Antibody binder rounds against the nucleoid-associated protein Cflav_PD1545

The target is the nucleoid-associated protein Cflav_PD1545, from Bacteria: MSSIGKLMKQAARMQQQMEEIQAQLAARTVEATSGGGAVKVVARCDGTLASIKVDPQALNPADAQLVEDMILTATNQALAQAKDISNKEMGKVTSGFNLPGLT
The starting antibody has a heavy chain (HC) and a light chain (LC), each numbered straight through from its first residue: VH: QVHLVQSGAEVKKPGASVKVSCKASGYTFSFSVIHWVRQAPGQRLEWMGWIFLDYDLTRYSQKFQDRVTITRDTSASTAYMELSSLRSEDTAVYYCALWNYFTAEGGLAIWGQGTMVTVSS VL: DIVMTQSPDSLAVSLGERATINCKSSQNLFRSRNQRNYLAWYQQKPGQPPKLLFYWASTRASGVPDRFSGSGSGTDFTLTISSLQAEDVAVYYCHQLLRHPQTFGGGTKVEIK

Modelled complex:
């Protein structure tokens, strides 16, 4: 079997393992807050958002920009945590496959 | 046949950030990996990190980990390298290089043309 | 980090003569699991990106002339140009891909004597 054929078979196995981990990550969540807990964002570790919750008292009718900033902050923090977890979990697959420059 | 085309030269001041793009054309399959490698004038090549184009999986050289962010836009077949808090010693040509199954090689056969980044006061 | 040390830093060789470039790694690059040395060689001319010459230490990349050869294993590797041509004037780099961070040698500049 050629070295190209061996690497393609390894890549197919790696693809399958990555897809399995991606499915597990879609069920895993992280959360972040902003504004002292006035905004809470829950992200899935596949990079999607599960929920955003805003304390009604943070809905000051005089300053929508403040609420928008709190949502943006908590969302970016939740997505950053999700990305870190995804990167660590997906990295377990690449370390097992002897690919040059990827271990 | 795959070609990597990088964004144009940049001149930056110390403390700024730079974002270099690397577009892959003629190849869009899974398990394409873009490596970022820089070369200061007259110096050796220095590996900075890599990203899978189809997965948001990255690895960084520890030297750059606090200042480099490598990202991708899979729909555009494009990788990006952003280096922040620039210093004069970051003056270099920044290359992207591609690895995938079709090359199946123990080295980096496909390189972008390089992007000169100059950091000066 | 795996340190890659090339020698000599600079080499002047007459046209048609042999050029020999050495690369030493601070750690063994041979992985018994797949029986491979995780070492590559590149040629770089001014203003150009590196061009891959050899991977797995001794496997010739596409389009590389027969006068080039790669050899060695473990920690000691050699790139040889059996009969130097004018177009071979370049800087040559070795590169380990076994362990992060990937590292390159300091380069060997080959010139015509």
């Amino acid at each position: 079997m050629s070295s190209i054929g061996k690497l393609m078979k390894q890549a197919a196995r790696m693809q399958q393992q990555m897809e399995e981990i991606q499915a597990q990550l879609a069920a895993r969540t992280v959360e972040a807050t902003s504004g002292g807990g006035a905004v809470k964002v829950v992200a899935r570790c596949d990079g999607t958002l599960a929920s955003i919750k805003v304390d009604p008292q943070a809905l000051n009718p005089a300053d929508a920009q403040l609420v928008e900033d709190m949502i943006l902050t908590a969302t970016n923090q939740a997505l950053a945590q999700a990305k870190d977890i995804s990167n660590k979990e997906m990295g377990k697959v690449t370390s097992g496959f002897n690919l040059p420059g990827l271990t | 046949q795959v070609h990597l085309v990088q964004s144009g030269a940049e001149v930056k001041k110390p403390g700024a950030s730079v974002k270099v793009s690397c577009k892959a054309s003629g190849y869009t399959f899974s398990f394409s990996v873009i490596h970022w490698v820089r070369q200061a004038p007259g110096q050796r090549l220095e590996w900075m990190g890599w990203i899978f184009l189809d997965y948001d999986l990255t690895r960084y050289s520890q030297k750059f980990q606090d200042r480099v962010t490598i990202t991708r836009d899979t729909s555009a077949s494009t990788a990006y390298m952003e280096l922040s808090s620039l210093r004069s010693e970051d003056t270099a040509v920044y290359y992207c290089a591609l690895w995938n199954y079709f090359t199946a090689e123990g080295g980096l056969a496909i390189w972008g043309q390089g992007t000169m980044v100059t950091v000066s006061s | 980090d795996i340190v890659m040390t090339q020698s000599p830093d600079s080499l002047a060789v007459s046209l048609g003569e042999r050029a020999t470039i050495n690369c030493k790694s601070s750690q063994n690059l041979f992985r018994s699991r797949n029986q491979r040395n995780y070492l590559a060689w590149y040629q770089q001319k001014p203003g150009q990106p590196p061009k891959l010459l050899f991977y797995w230490a001794s496997t010739r990349a596409s389009g590389v002339p027969d006068r080039f050869s790669g050899s060695g294993s473990g920690t000691d590797f050699t790139l040889t140009i059996s009969s130097l041509q004018a177009e071979d004037v370049a800087v040559y780099y070795c590169h380990q891909l076994l362990r992060h961070p990937q590292t390159f040698g300091g380069g060997t500049k080959v010139e015509i004597k």

Every structure and every binding outcome described here is a computer estimate drawn from predicted interfaces, and none of it has been measured.

1. We begin in the third heavy-chain loop, CDR-H3, with the starting antibody as the current lead. The replacement is HC E105D, which keeps the negative charge and shortens the side chain. The old E105 only grazes the target's P100. Following E105D, predicted binding to the target is essentially unaltered, so the current lead stays. The new D105 grazes L7 as well as P100, and HC F31 picks up packing on A11. Probably little changes because this side chain, long or short, sits at the margin of the contact.

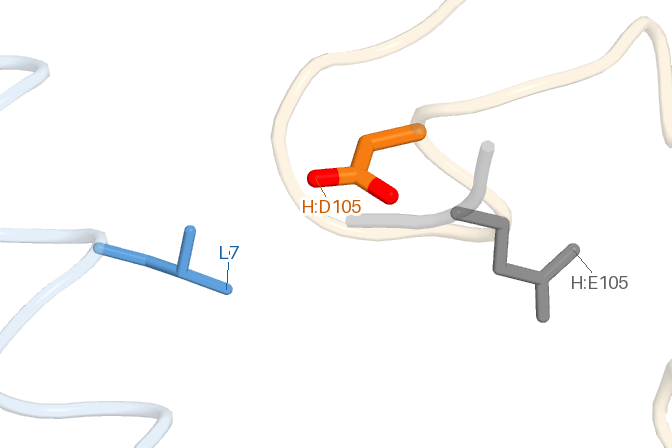
Close-up of HC E105D near the target's L7, with the old side chain in gray, the new one in orange and the target in blue. In every panel, a dashed line is a polar contact in that particular model; some don't hold up in repeat predictions, and the text doesn't count them.

2. Now the light chain, in CDR-L1. The replacement is LC R33F. In the current lead, R33 hydrogen-bonds to the backbone of the target's G96 and packs on N98. Variant R33F is predicted to behave as a badly compromised binder, and the current lead stays. The model finds no placement of F33 that we can trust, so there are no new contacts to read. A likely reason is that phenylalanine has neither the charge nor the hydrogen-bonding groups of arginine, so the link to G96 can't be replaced.

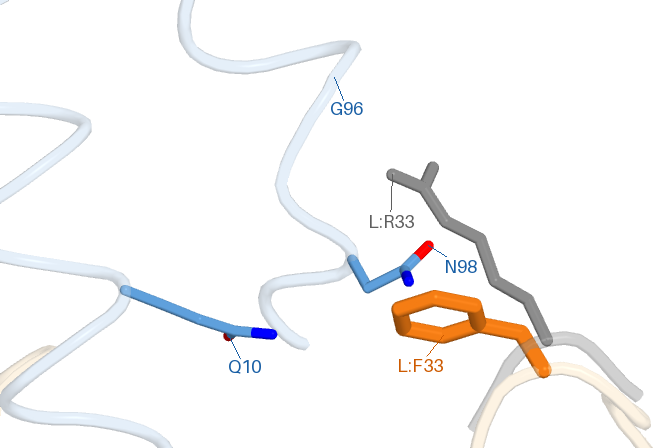
Close-up of LC R33F laid onto the earlier design's pose, with the target's Q10, G96 and N98.

3. This round has four replacements at once: HC L57V/LC R31I/R33Y/L97R. HC L57, in CDR-H2, packs on the target's N87, M90 and G91. LC R31 hydrogen-bonds to N98, and R33 we have just met. LC L97, in CDR-L3, packs on P100 and G101 and pairs backbone to backbone with G101. With these four, the binder may well bind the target far less avidly, as the prediction has it, and the current lead stays. None of the four new side chains can be placed with confidence. We can't divide the blame, though R33Y is a plausible contributor, since R33F alone already fares very badly.

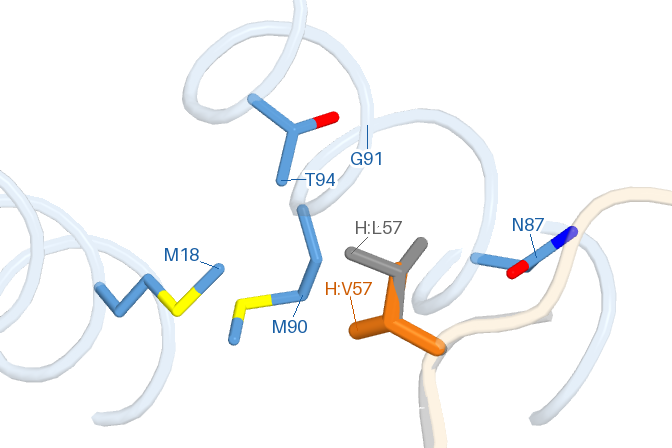
Close-up of HC L57V laid onto the earlier design's pose, with the target's M18, N87, M90, G91 and T94.

4. Four more, all in the heavy chain: HC Y55D/Y101F/E105K/G106A. Y55, in CDR-H2, packs on the target's M18, Q22 and M90. Y101, in CDR-H3, packs on A11 and hydrogen-bonds to its backbone. E105 and G106 just graze P100. Following this set, predicted binding to the target is greatly reduced, and the current lead stays. Again the modelled binding mode is too uncertain to give new contacts. One possible factor is Y55D, which puts a negative charge beside the nonpolar M18 and M90, but the round doesn't separate it from its three companions.

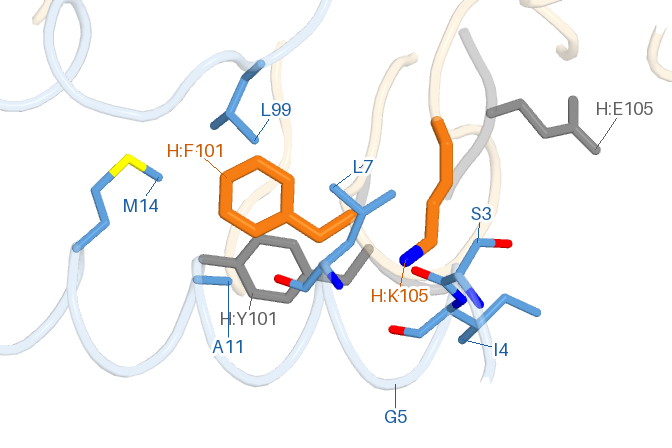
Close-up of HC Y101F and E105K laid onto the earlier design's pose, with the target's S3, I4, G5, L7, A11, M14 and L99.

5. Back to a single replacement, HC F52Q, in CDR-H2. The old F52 packs on the target's M18 and T94. Variant F52Q is predicted to be a compromised binder, plainly so, and the current lead stays. Q52 holds no lasting contact with the target, while its neighbor HC Y55 adds packing on E19. The likely reason is polarity: glutamine has less to gain than phenylalanine from lying against a nonpolar residue such as M18.

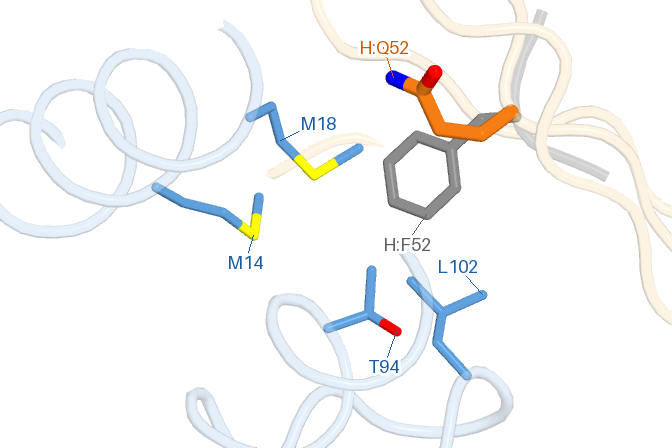
Close-up of HC F52Q with the target's M14, M18, T94 and L102.

6. We return to HC 57, this time alone, with L57H. The leucine packs on the target's N87, M90 and G91. With L57H, the binder may well bind the target more avidly, according to the prediction, and this variant becomes the current lead. H57 gives up G91, keeps its packing on N87 and M90, and adds a hydrogen bond to N87. Elsewhere HC R59 gains a hydrogen bond to the backbone of T103, while LC H100 loses its hydrogen bond to the backbone of G101 and its packing on T103. Histidine probably suits this spot because it can pack and hydrogen-bond at once.

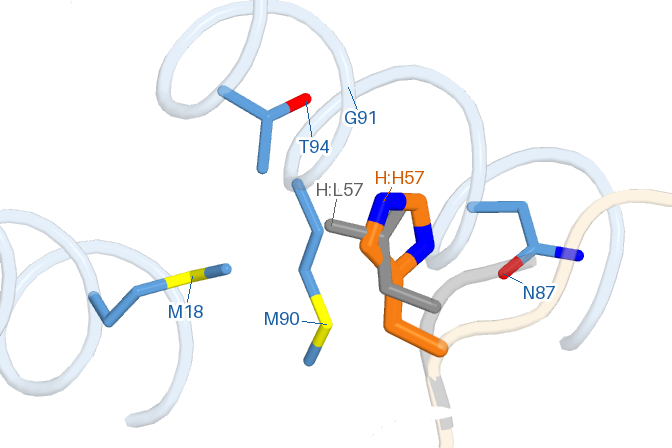
Close-up of HC L57H with the target's M18, N87, M90, G91 and T94.

7. With H57 carried forward, the next replacement is HC F52H. In this lead F52 packs on the target's T94. Following F52H, predicted binding to the target is reduced, and the current lead stays. H52 merely skims M14. Around it, HC Y55 gains packing on M90, the backbone of HC D56 gains a hydrogen bond to K83, and HC F31 lets go of M14. Histidine is aromatic too, so the ring alone doesn't seem to be enough. Its greater polarity and smaller size are the likely handicap.

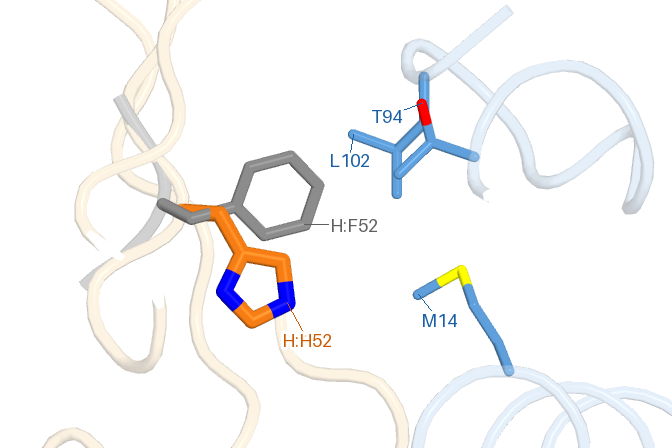
Close-up of HC F52H with the target's M14, T94 and L102.

8. Four replacements again: HC F52R/Y55Q/Y101K/LC Q102N. F52 packs on the target's T94, and Y55 on M18 and Q22. Y101 packs on Q10, A11, M14 and L99. LC Q102 packs on G101 and hydrogen-bonds to its backbone. Variant F52R/Y55Q/Y101K/Q102N is predicted to behave as a severely compromised binder, and the current lead stays. No dependable pose comes out for any of the new residues. Two of them bring positive charge to places where aromatic rings had been packing, which may hurt, but the separate effects can't be told apart.

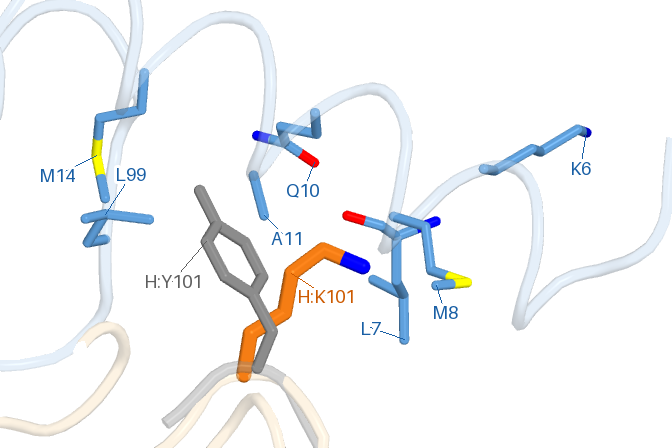
Close-up of HC Y101K laid onto the earlier design's pose, with the target's K6, L7, M8, Q10, A11, M14 and L99.

9. A pair in the heavy chain, HC V33T/Y101V. V33, in CDR-H1, packs on the target's L102. Y101 still covers Q10, A11, M14 and L99. With V33T/Y101V, the binder may well bind the target just as before, the prediction says, so the current lead stays. T33 only touches the edge of L102, and V101 keeps A11 and M14 but not Q10 or L99. HC Y55 gains M90, and HC W99 loses L99. Perhaps the valine gets by because it is still nonpolar, though a gain and a loss from the two changes could also be canceling out.

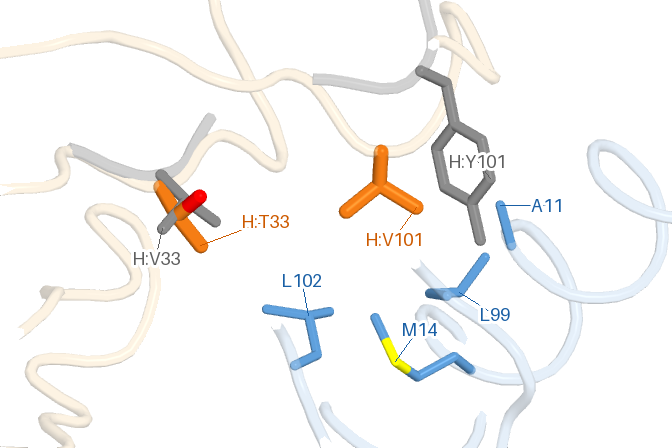
Close-up of HC Y101V and V33T, with the old binder laid onto the new pose and the target's A11, M14, L99 and L102.

10. HC 57 once more, now starting from histidine: the replacement is H57I. H57 packs on the target's N87 and M90 and hydrogen-bonds to N87. Following H57I, predicted binding to the target is reduced, and the current lead stays. I57 packs on M18 and M90, with N87 gone from its contacts. HC F31 gains A11 and HC F52 gains M18, while HC R59 trades its hydrogen bond to the backbone of T103 for one to the backbone of N87. The likely cost is polar: an isoleucine side chain can't hydrogen-bond to N87.

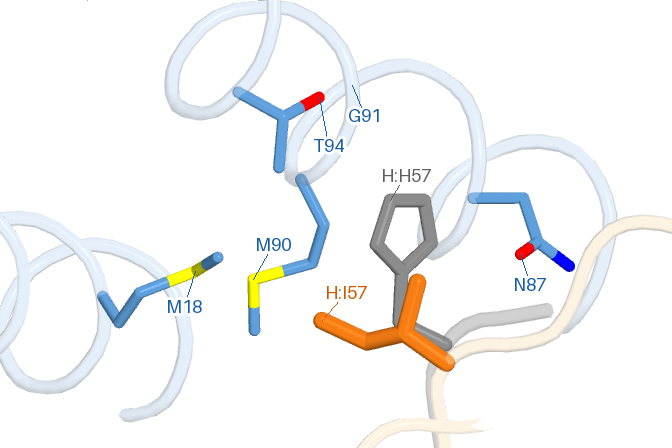
Close-up of HC H57I with the target's M18, N87, M90, G91 and T94.

11. Same position, with HC H57K. The old histidine is doing what we just described, packing on the target's N87 and M90 and hydrogen-bonding to N87. Variant H57K is predicted to behave as a severely compromised binder, and the current lead stays. The model offers no reliable position for K57. Lysine could in principle hydrogen-bond to N87, so that ability alone isn't enough. Its full positive charge next to the nonpolar M90 is a likely problem.

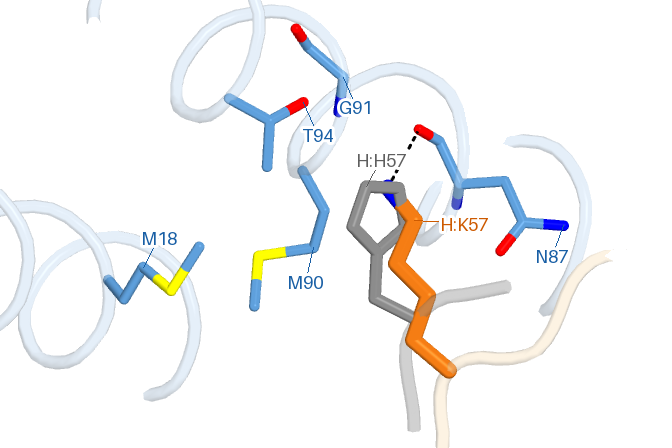
Close-up of HC H57K with the target's M18, N87, M90, G91 and T94.

12. Four replacements: HC Y55F/LC R36E/T59I/R99S. Y55 packs on the target's M18 and Q22. The three light-chain residues, one in each CDR, have no steady contact with the target. With this set, the binder may well bind the target more avidly, by prediction, and all four changes pass into the current lead. F55 packs on M18, E19, Q22 and M90. LC E36 hydrogen-bonds to S3, I59 skims S3, and S99 skims T103. HC F31 gains A11, and HC F52 gains M18 and L102. Against that, HC V33 loses L102, and HC W99 loses L99 and L102. The broader packing of F55 and the new bond from E36 may both help, but the round can't say which matters.

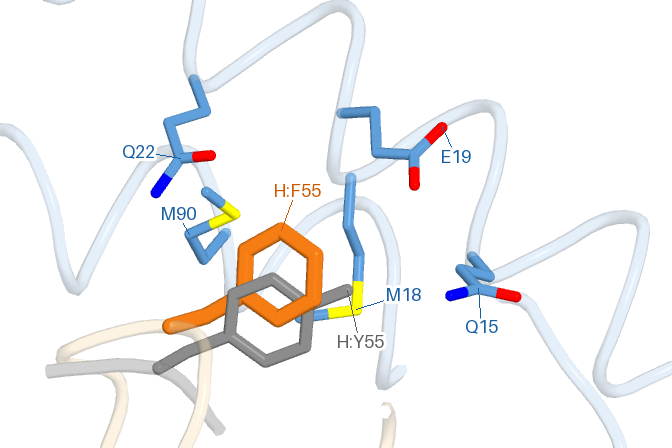
Close-up of HC Y55F with the target's Q15, M18, E19, Q22 and M90.

13. Another four: HC F31V/F102L/LC Y38L/L98M. F31 packs on the target's A11, M14, Q15 and M18, and F102 on A11, A12 and Q15. LC Y38 packs on N98 and P100 and hydrogen-bonds to the backbone of N98. The backbone of LC L98 hydrogen-bonds to T103. Following these changes, predicted binding to the target is about unaltered, and the current lead stays. V31 keeps only Q15, L102 of the heavy chain keeps A11 and A12, L38 keeps P100, and M98 just brushes T103. HC R59 loses its hydrogen bonds to the backbones of the target's L102 and T103, and H57 loses its packing on N87. HC V33, D56 and Y101 gain contacts with L102, S86 and P100. The losses look heavier than the result, and the contacts don't explain why.

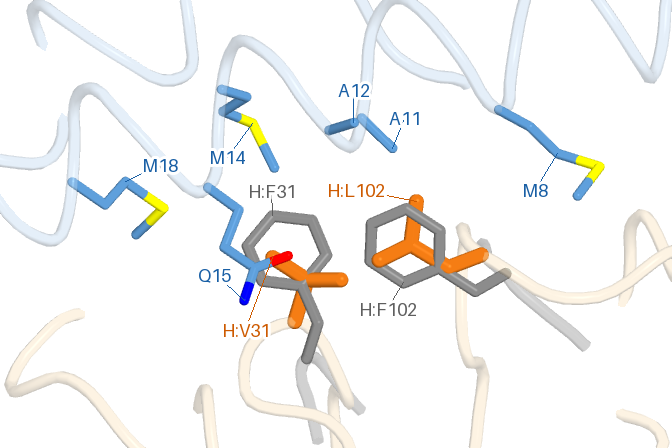
Close-up of HC F102L and F31V with the target's M8, A11, A12, M14, Q15 and M18.

14. Two in the heavy chain, HC H57N/W99V. H57 now hydrogen-bonds to the target's N87 and T94 and packs on N87 and M90. W99, in CDR-H3, packs on P100. Variant H57N/W99V is predicted to behave as a compromised binder, and the current lead stays. N57 keeps the hydrogen bond to N87 and the packing on M90, but V99 has no steady contact. HC R59 again loses its bonds to the backbones of L102 and T103, and HC Y101 loses L7. HC T58, HC A104 and LC H100 gain contacts with N87, I4 and G101. Valine is probably too small to replace tryptophan against P100, though the share of each change stays open.

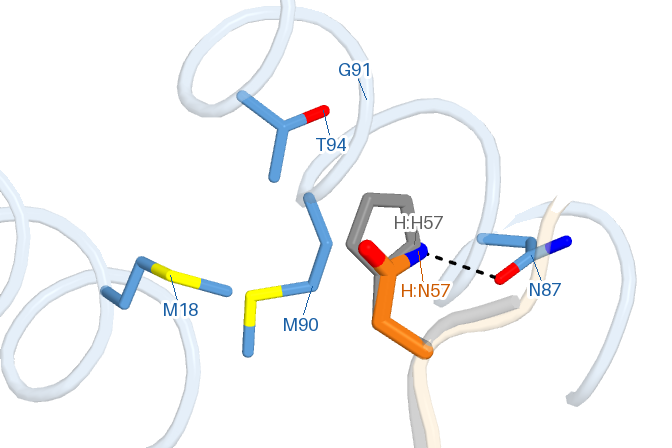
Close-up of HC H57N with the target's M18, N87, M90, G91 and T94.

15. HC 57 alone again, with H57V. The histidine is as in the last round, bonded to the target's N87 and T94 and packed on N87 and M90. With H57V, the binder may well bind the target far less avidly, the prediction suggests, and the current lead stays. V57 retains only the packing on M90. HC V33 and W99 recover L102, and W99 also recovers L99, while HC F31 loses M18, F55 loses E19, and R59 loses its bond to the backbone of L102. Valine is small and nonpolar, so it probably gives up both reach and hydrogen bonding. Why it falls so much further than isoleucine isn't clear from the contacts.

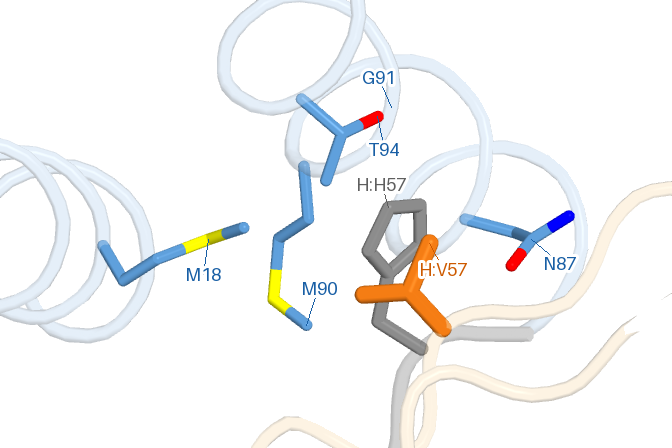
Close-up of HC H57V with the target's M18, N87, M90, G91 and T94.

16. Four replacements: HC W99K/Y101V/F102S/LC Y38M. W99 packs on the target's P100. Y101 packs on L7, A11, L99 and L102 and hydrogen-bonds to the backbone of P100. F102 covers A11, A12 and Q15, and LC Y38 packs on N98 and P100 and hydrogen-bonds to the backbone of N98. Following this set, predicted binding to the target is greatly reduced, and the current lead stays. The modelled pose is too uncertain to describe. Four aromatic side chains leave together, and losing that much nonpolar surface is a likely cause, with no way to single one out.

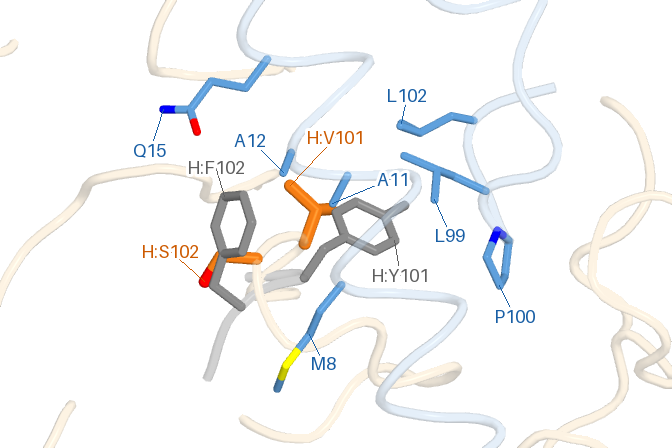
Close-up of HC Y101V and F102S laid onto the earlier design's pose, with the target's M8, A11, A12, Q15, L99, P100 and L102.

17. Two in CDR-H2, HC F52V/H57M. F52 now packs on the target's M14, M18, T94 and L102, and H57 has the same contacts as before. Variant F52V/H57M is predicted to behave as a severely compromised binder, and the current lead stays. V52 finds no steady contact, and M57 packs on M90 and T94 without N87. HC F31 and V33 gain L102 and F55 gains Q15, but F31 loses A11 and R59 loses its bonds to the backbones of L102 and T103. Valine is probably too short to fill the place of phenylalanine, but the two changes aren't separated.

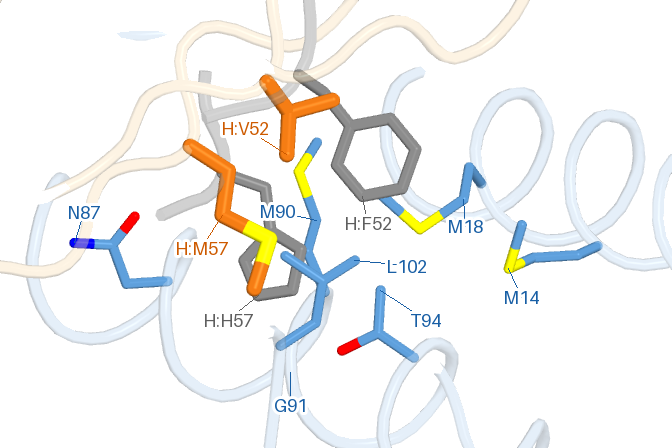
Close-up of HC H57M and F52V with the target's M14, M18, N87, M90, G91, T94 and L102.

18. A light-chain pair, LC W56M/L98F. W56, in CDR-L2, packs on the target's S3 and P100. The backbone of L98, in CDR-L3, hydrogen-bonds to T103. With W56M/L98F, the binder may well bind the target more avidly, by prediction, and both changes enter the current lead. M56 moves its packing to L7, and F98 keeps the backbone bond to T103. LC R33 gains a hydrogen bond to the backbone of G96, E36 gains packing on S3, and Y38 exchanges N98 for L99. HC Y101 loses L7. Methionine against leucine is a sensible nonpolar match, but the credit can't be split between the two.

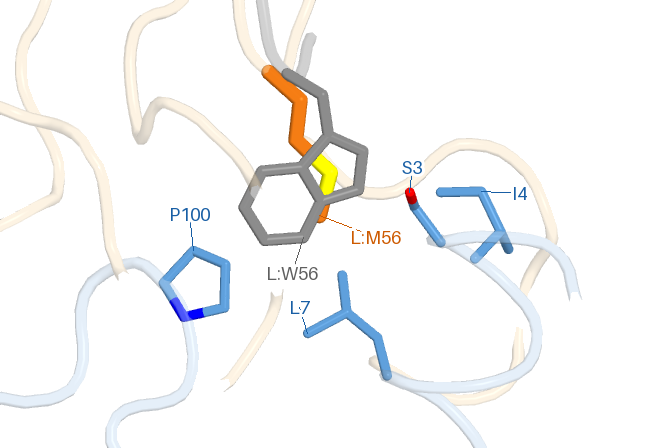
Close-up of LC W56M with the target's S3, I4, L7 and P100.

The last lead is the overall best, and it is predicted to bind far better than the starting antibody. It carries HC Y55F/L57H and LC R36E/W56M/T59I/L98F/R99S: VH: QVHLVQSGAEVKKPGASVKVSCKASGYTFSFSVIHWVRQAPGQRLEWMGWIFLDFDHTRYSQKFQDRVTITRDTSASTAYMELSSLRSEDTAVYYCALWNYFTAEGGLAIWGQGTMVTVSS VL: DIVMTQSPDSLAVSLGERATINCKSSQNLFRSRNQENYLAWYQQKPGQPPKLLFYMASIRASGVPDRFSGSGSGTDFTLTISSLQAEDVAVYYCHQLFSHPQTFGGGTKVEIK

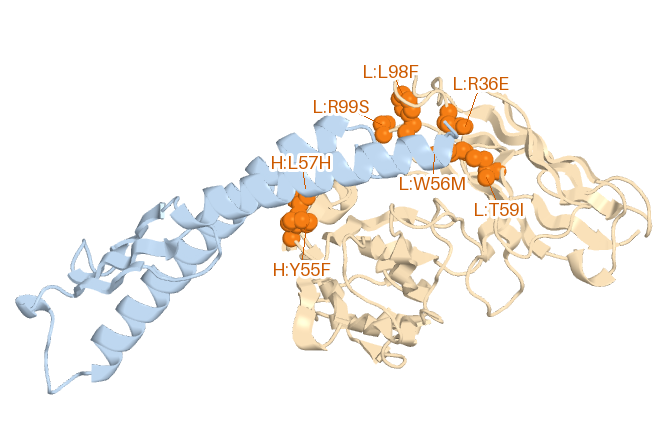
The whole final complex, with the target in pale blue, the binder in pale orange, and the side chains that differ from the start shown as orange spheres.

So what does this target want from a binder? The predictions favor a heavy chain that lays nonpolar, mostly aromatic side chains along the target's helices. At HC 52 they favor phenylalanine: glutamine and histidine each do worse alone, and arginine and valine appear only in sets that fail badly. At HC 55 an aromatic ring looks best against M18 and M90, with phenylalanine in the final design, though it arrived with three other changes.

HC 57 is the clearest lesson. It favors a side chain that packs on M90 and also hydrogen-bonds to N87, and histidine does both. Isoleucine, valine and lysine each lose ground alone, the last two heavily.

In CDR-H3, keep bulk at W99, Y101 and F102 near A11 and P100, but hold that advice loosely. Y101V passes in one pair, F102L passes in one set, and the harmful changes here always came in company.

On the light chain, the predictions favor arginine at 33, facing the backbone of G96. Phenylalanine there is very costly. Near the start of the target, E36 beside S3 and M56 beside L7 belong to improved designs, without individual proof. Around G101, HC W50 and LC L97, H100 and Q102 all make contact in the final model. W50 and H100 were never varied, and L97 and Q102 changed only in sets that failed.

What to avoid, then, is charge or extra polarity where a ring is packing, small side chains where a large one fills the space, and the loss of the hydrogen bonds to N87 and G96.